Engineer: The target is a DUF2262 domain-containing protein from Lachnospiraceae.

Target sequence: MKREELLYICGGKEWHSNDDNICFTGNVYGKEINFDFSGYREEELLSYLGDLLERIINDIERLDKEARGIIKEQHKNEDVDILELSDIIFDKSGCYNMFALGYRVGETQAGELYLLIKFDENLLADSDIVYEVY

Starting binder: VSARGRRFSAAERAEIRAEYRDEVQREGIEFFKRNFPLDRPLTDEEALELGYIEVLRRRRRERQ

Co-folded model of the target and the binder:
Amino acid sequence: MKREELLYICGGKEWHSNDDNICFTGNVYGKEINFDFSGYREEELLSYLGDLLERIINDIERLDKEARGIIKEQHKNEDVDILELSDIIFDKSGCYNMFALGYRVGETQAGELYLLIKFDENLLADSDIVYEVY
Amino acid sequence: VSARGRRFSAAERAEIRAEYRDEVQREGIEFFKRNFPLDRPLTDEEALELGYIEVLRRRRRERQ
Repeated sequence: MKREELLYICGGKEWHSNDDNICFTGNVYGKEINFDFSGYREEELLSYLGDLLERIINDIERLDKEARGIIKEQHKNEDVDILELSDIIFDKSGCYNMFALGYRVGETQAGELYLLIKFDENLLADSDIVYEVY
Repeated sequence: VSARGRRFSAAERAEIRAEYRDEVQREGIEFFKRNFPLDRPLTDEEALELGYIEVLRRRRRERQ
């Protein structure tokens, strides 16, 4: 797969790369989505993740609903329906299994909070919610 | 990382994940531990979860 084909699938335009990361902003599912590929070189991304990304994009509504369901089940008393998908994240270390969907929660004095739901290569969610602050 | 006046861009977050994740997460966790004092120590995961719940509850109050 070529870079241009990947960007087209993800609705993206601005490719950013450095020593240890590739990222771009795409437009998917009627939303601006930030794609992050930590630890991947461009050749690896295009060779190994292109087909997976296409499957993710084609199934994104189901994945988002499943992720929101996991969050809702574990936070039944909280208004989690206001969270919106903002990020799709890959980390070559495997710290997010195969990839994660990220949800921006909001700003605190410590930084901005995100919830991540991890998925495996078969697009099956892990119920273990990851909380991150930046 | 605390009390910043703006969000990080997607590229900045990617850099943090690659280079500085542990430091930034530690700073945030310690802030939440100070701001959610219980009669027992919080784990790192508990502190982050309480921070998340507090933000959601603040957003709900602000809508009403």

Analyst: All structures and outcomes here are computed predictions, with no experimental check.

Engineer: With the starting binder as the template, what does R7F do?

Analyst: This loop arginine forms a salt bridge with target E112 and lies against the like-charged R104. The variant ranks lower and has no reliable pose. Phenylalanine removes the charge clash, but losing the polar link to E112 probably costs more.

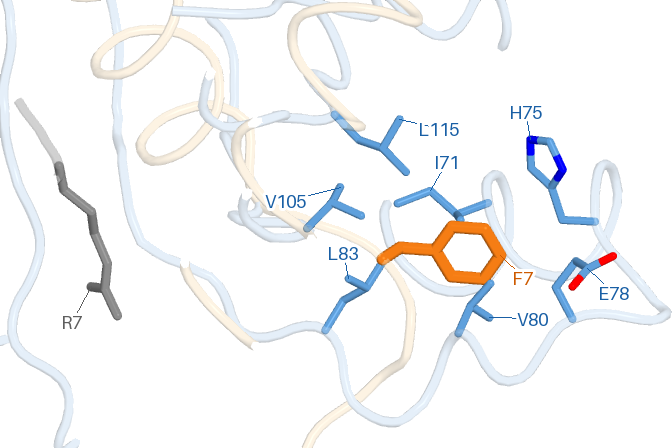
R7F is overlaid on the template's pose near target H75, E78 and V105, with the old side chain gray, the new one orange and target residues blue. Throughout, dashed lines are the polar contacts of just the one model drawn; a bond that most other predictions lack is treated as absent in the text.

Engineer: What about A3R, in the same loop?

Analyst: A3 has no consistent contact with the target. Predicted affinity is essentially unchanged, and arginine finds no lasting partner either.

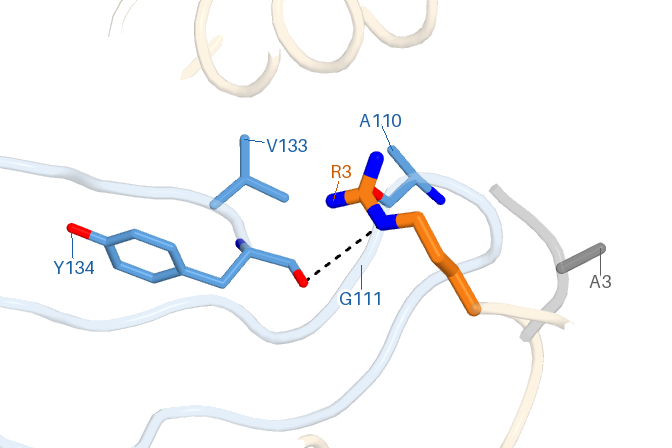
A3R is shown with target A110, G111, V133 and Y134, the old binder overlaid on the new pose.

Engineer: And A3T?

Analyst: In place of that same unengaged alanine, threonine ranks about level. It also makes no regular contact, so this position seems to contribute little.

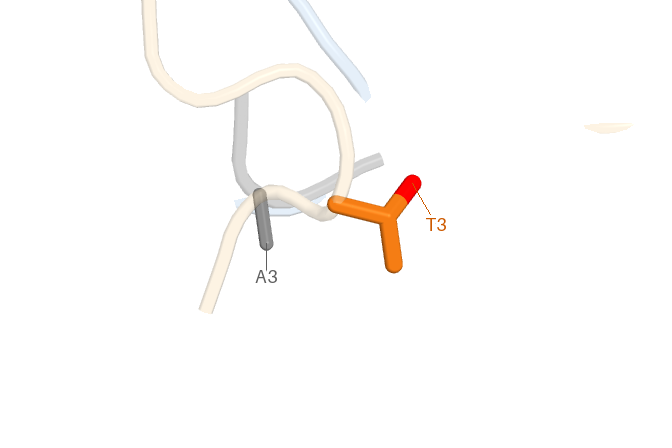
A3T is shown with the old binder overlaid on the new pose and no target residue close enough to draw.

Engineer: How does E49D fare in the second helix?

Analyst: E49 rests against target H75 and Y131. The replacement is predicted to weaken binding, and the binder's placement becomes uncertain. Aspartate keeps the charge but is one carbon shorter, so reach probably matters.

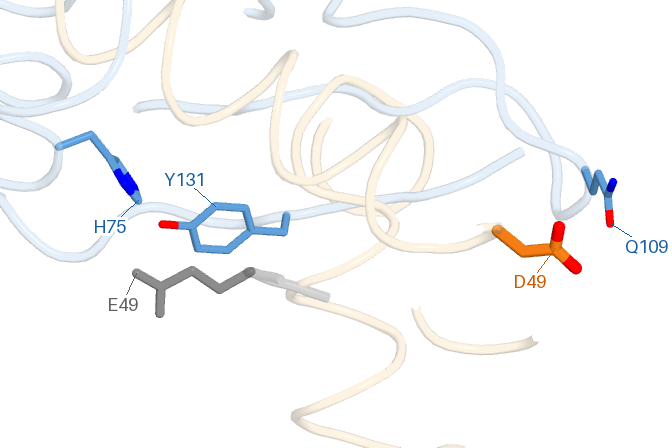
E49D is overlaid on the template's pose near target H75, Q109 and Y131.

Engineer: What happens with R7Y?

Analyst: It replaces the arginine that pairs with target E112 beside R104. The variant underperforms in silico, without a dependable pose. Even with a hydroxyl, a large aromatic ring appears to be a poor substitute in this charged spot.

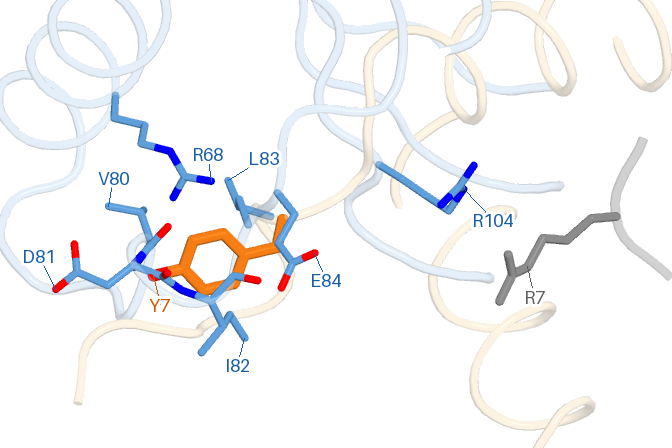
R7Y is overlaid on the template's pose near target I82, L83, E84 and R104.

Engineer: And F8L, next door?

Analyst: F8 leans on Y134, the target's final residue. The ranking hardly moves. Leucine makes the same contact, which suggests that a ring is unnecessary.

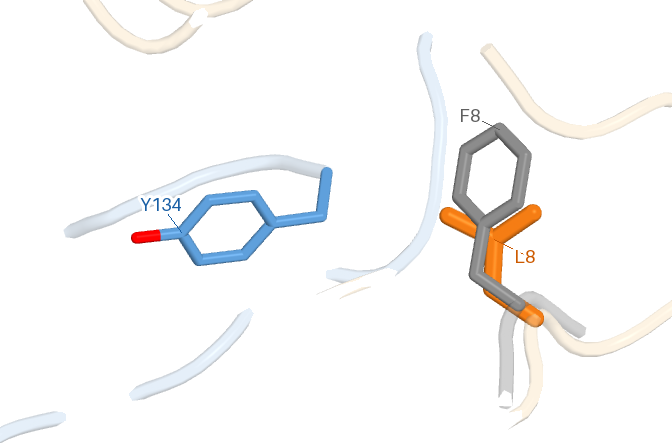
F8L is shown with target Y134.

Engineer: What does R13Y do in the first helix?

Analyst: R13 forms a salt bridge with target D87, hydrogen-bonds to Y114, and lies against Y114 and Y134. Predicted affinity falls, and no convincing pose emerges. Tyrosine could suit aromatic neighbors, but cannot offset the charge of D87.

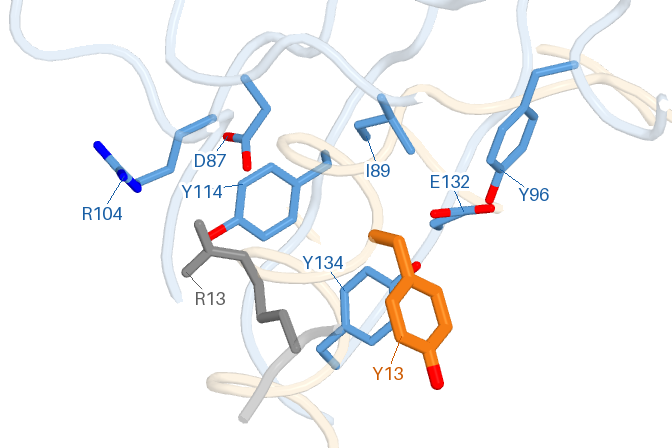
R13Y is overlaid on the template's pose near target D87, Y114 and Y134.

Engineer: And R13L?

Analyst: Leucine takes over from the arginine linking target D87, Y114 and Y134. This too ranks lower, with an uncertain pose. Together, the two replacements suggest that packing cannot stand in for arginine's charged, hydrogen-bonding tip.

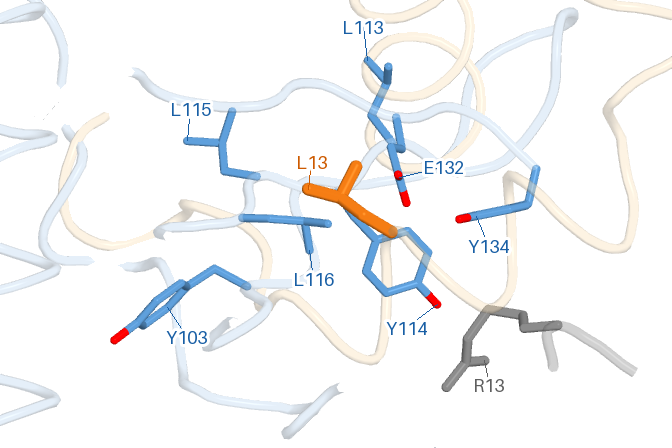
R13L is overlaid on the template's pose near target Y114, E132 and Y134.

Engineer: How does R7H compare?

Analyst: Again the arginine touching target R104 and E112 is replaced. The variant performs about as well as the template in silico, and the template stays. Histidine hydrogen-bonds to E112, so a polar link may suffice without a salt bridge. Phenylalanine cannot supply one, and tyrosine's hydroxyl may be badly placed for it.

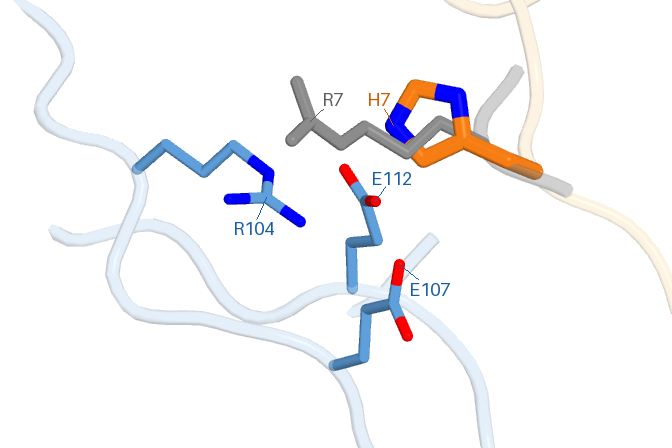
R7H is shown with target R104, E107 and E112.

Engineer: What about N35E, in the first helix?

Analyst: N35 makes no sustained contact with the target. The variant ranks higher and becomes the template. Glutamate stays clear as well, so contacts do not explain the gain. It might help the binder's own helix, as glutamate is generally a better helix former than asparagine.

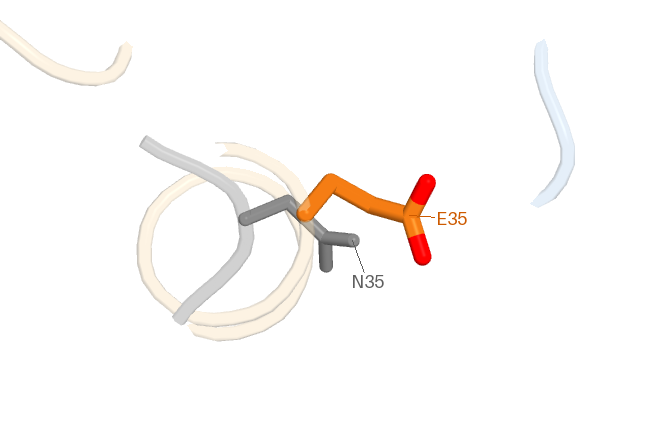
N35E is shown with no target residue close enough to draw.

Engineer: What does A11M do in that helix?

Analyst: A11 only grazes target H16 and C23. The variant is predicted to bind more tightly and is the new template. Methionine settles against target H16, S17, N18, N21 and C23, probably covering strand surface that alanine cannot reach. Hydrogen bonds also appear from binder E15 to target N18, and from binder R17 and the A14 backbone to target S38.

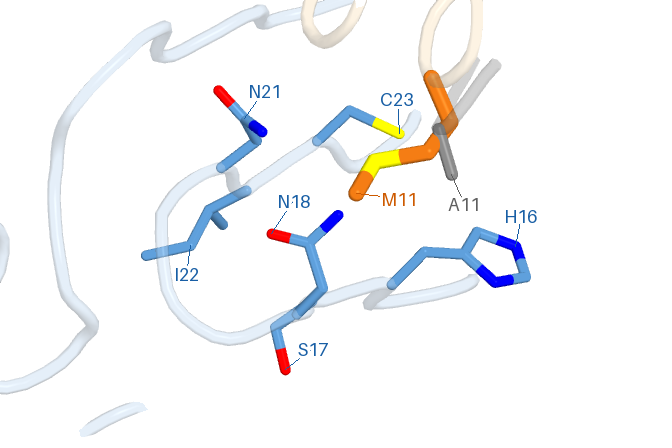
A11M is shown with target H16, S17, N18, N21, I22 and C23.

Engineer: And R17Y, further along?

Analyst: R17 forms a salt bridge with target D36, hydrogen-bonds to S38 and Y134, and lies against I89, Y96 and Y134. Predicted affinity falls sharply, with no trustworthy pose. A rigid, neutral ring probably cannot serve all those partners.

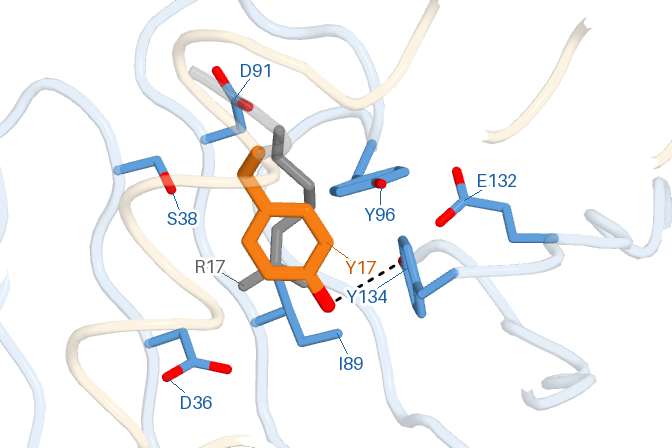
R17Y is shown with target D36, S38, I89, Y96 and Y134.

Engineer: How does F8Q fare?

Analyst: The loop phenylalanine still touches target Y134. The variant ranks about the same and is not carried forward. Glutamine contacts target E112 and Y134 and forms hydrogen bonds with both, while binder Q25 gains one to the target Y131 backbone. Binder R7 and M11 lose some packing, so the changes may cancel.

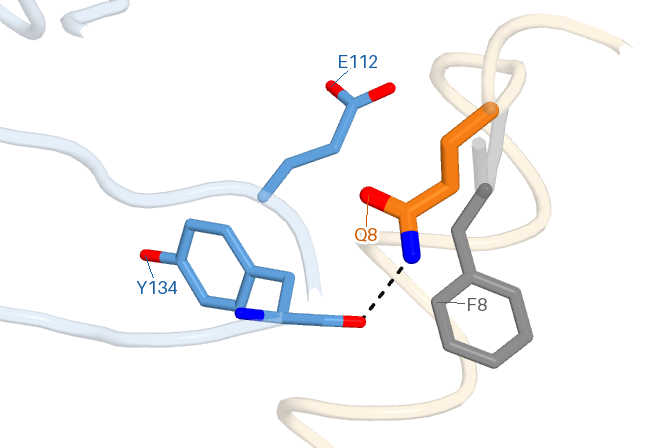
F8Q is shown with target E112 and Y134.

Engineer: What about R63E, at the end of the second helix?

Analyst: R63 pairs with target D79 and touches I82. Reversing its charge is predicted to weaken binding. Glutamate loses the salt bridge and just brushes I82, and the acidic loop around D79 probably repels it.

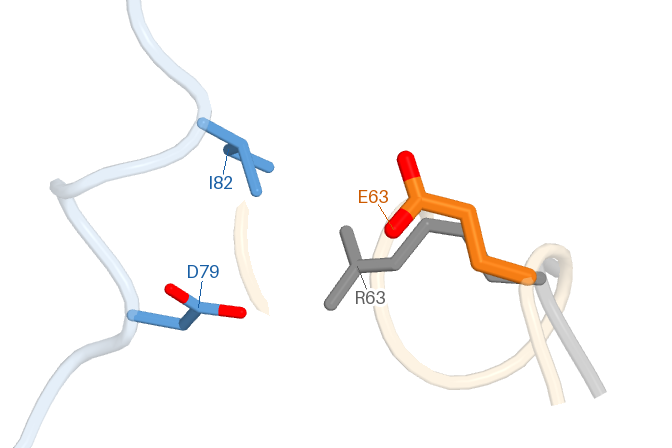
R63E is shown with target D79 and I82.

Engineer: And R57E, in the same helix?

Analyst: R57 forms a salt bridge with target E78. The variant underperforms in silico. Glutamate holds no contact and the binder shifts, making some new contacts but losing links to target S38, E132 and V133. Two facing acids may be enough to disturb the first helix as well.

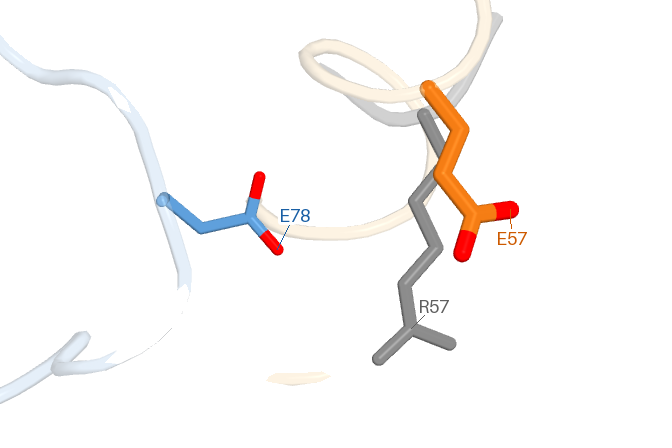
R57E is shown with target E78.

Engineer: What happens with R17S?

Analyst: Serine replaces the arginine that engages target D36, S38, I89, Y96 and Y134. The variant ranks far lower and lacks a credible pose. Small and bulky neutral residues both fare badly, so this site probably needs length and positive charge together.

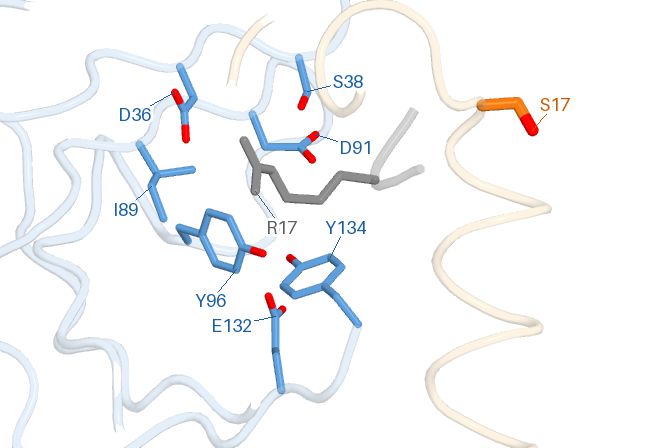
R17S is overlaid on the template's pose near target D36, S38, I89, Y96 and Y134.

Engineer: How about L56Y, in the second helix?

Analyst: L56 sits against a hydrophobic patch of target I82, L83 and V105. The variant is predicted to bind much more weakly, and its pose is unreliable. Tyrosine may be too broad and rigid for the space.

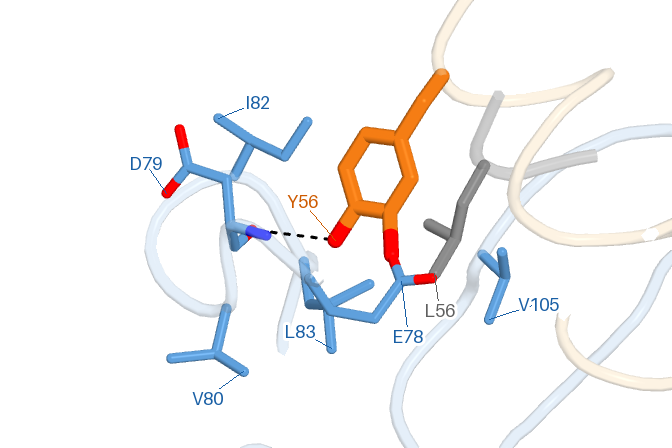
L56Y is shown with target E78, I82, L83 and V105.

Engineer: And L56M?

Analyst: This replaces the same leucine on target I82, L83 and V105. Predicted affinity rises greatly, and the variant becomes the template. Methionine keeps those contacts and reaches target E78, while binder Y52 gains contact with E78 and L83. Some packing on target L113 and V133 is lost. A slender, flexible chain probably fits this patch better than a branch or a ring.

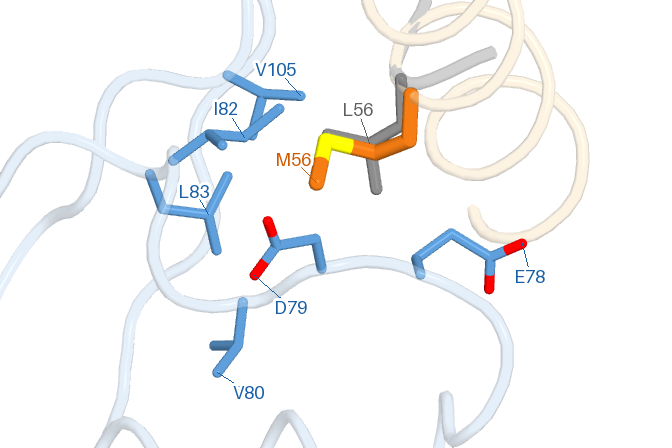
L56M is shown with target E78, I82, L83 and V105.

Engineer: What does I53A do, one turn earlier?

Analyst: I53 touches only target E78. The variant ranks far lower. Alanine scarcely reaches E78, and although binder R7 and V24 gain contacts, the hydrogen bonds from binder A14 and R17 to target S38 disappear. Isoleucine's bulk may help seat the whole binder, though its own contact hardly explains so large a drop.

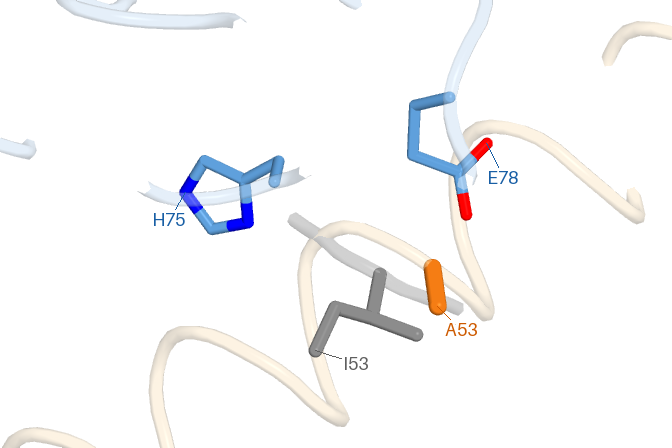
I53A is shown with target H75 and E78.

Engineer: Which design comes out best overall?

Analyst: The one carrying A11M/N35E/L56M. It ranks far higher than the starting binder, and its interface is predicted with confidence.

Final binder: VSARGRRFSAMERAEIRAEYRDEVQREGIEFFKREFPLDRPLTDEEALELGYIEVMRRRRRERQ

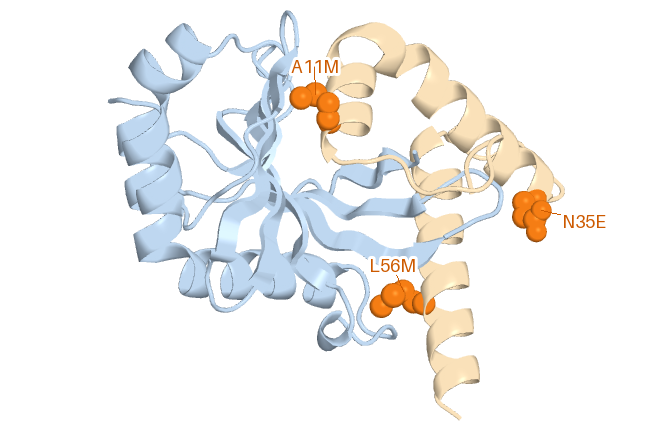
The final complex shows the target in pale blue and the binder in pale orange, with side chains that differ from the start as orange spheres.

Engineer: So what does this target want from a binder?

Analyst: On the first helix, the predictions favor arginines at 13 and 17, meeting target D87 and D36 and the nearby tyrosines, and methionine at 11 against the strands around H16 and C23. Loop position 7 appears to need a hydrogen-bond donor that can reach target E112, such as arginine or histidine. Glutamate is favored at 35 without a direct contact, while positions 3 and 8 tolerate the replacements tried.

On the second helix, they favor methionine at 56 on target I82, L83 and V105, isoleucine's bulk at 53, glutamate's reach at 49, and positive charges at 57 and 63 for the target's acidic E78 and D79. Binder Y52 also packs broadly in the model, though no variant tests it.

The predictions argue against phenylalanine or tyrosine at 7, neutral replacements at 13 or 17, shorter side chains at 49 or 53, tyrosine at 56, and acids at 57 or 63.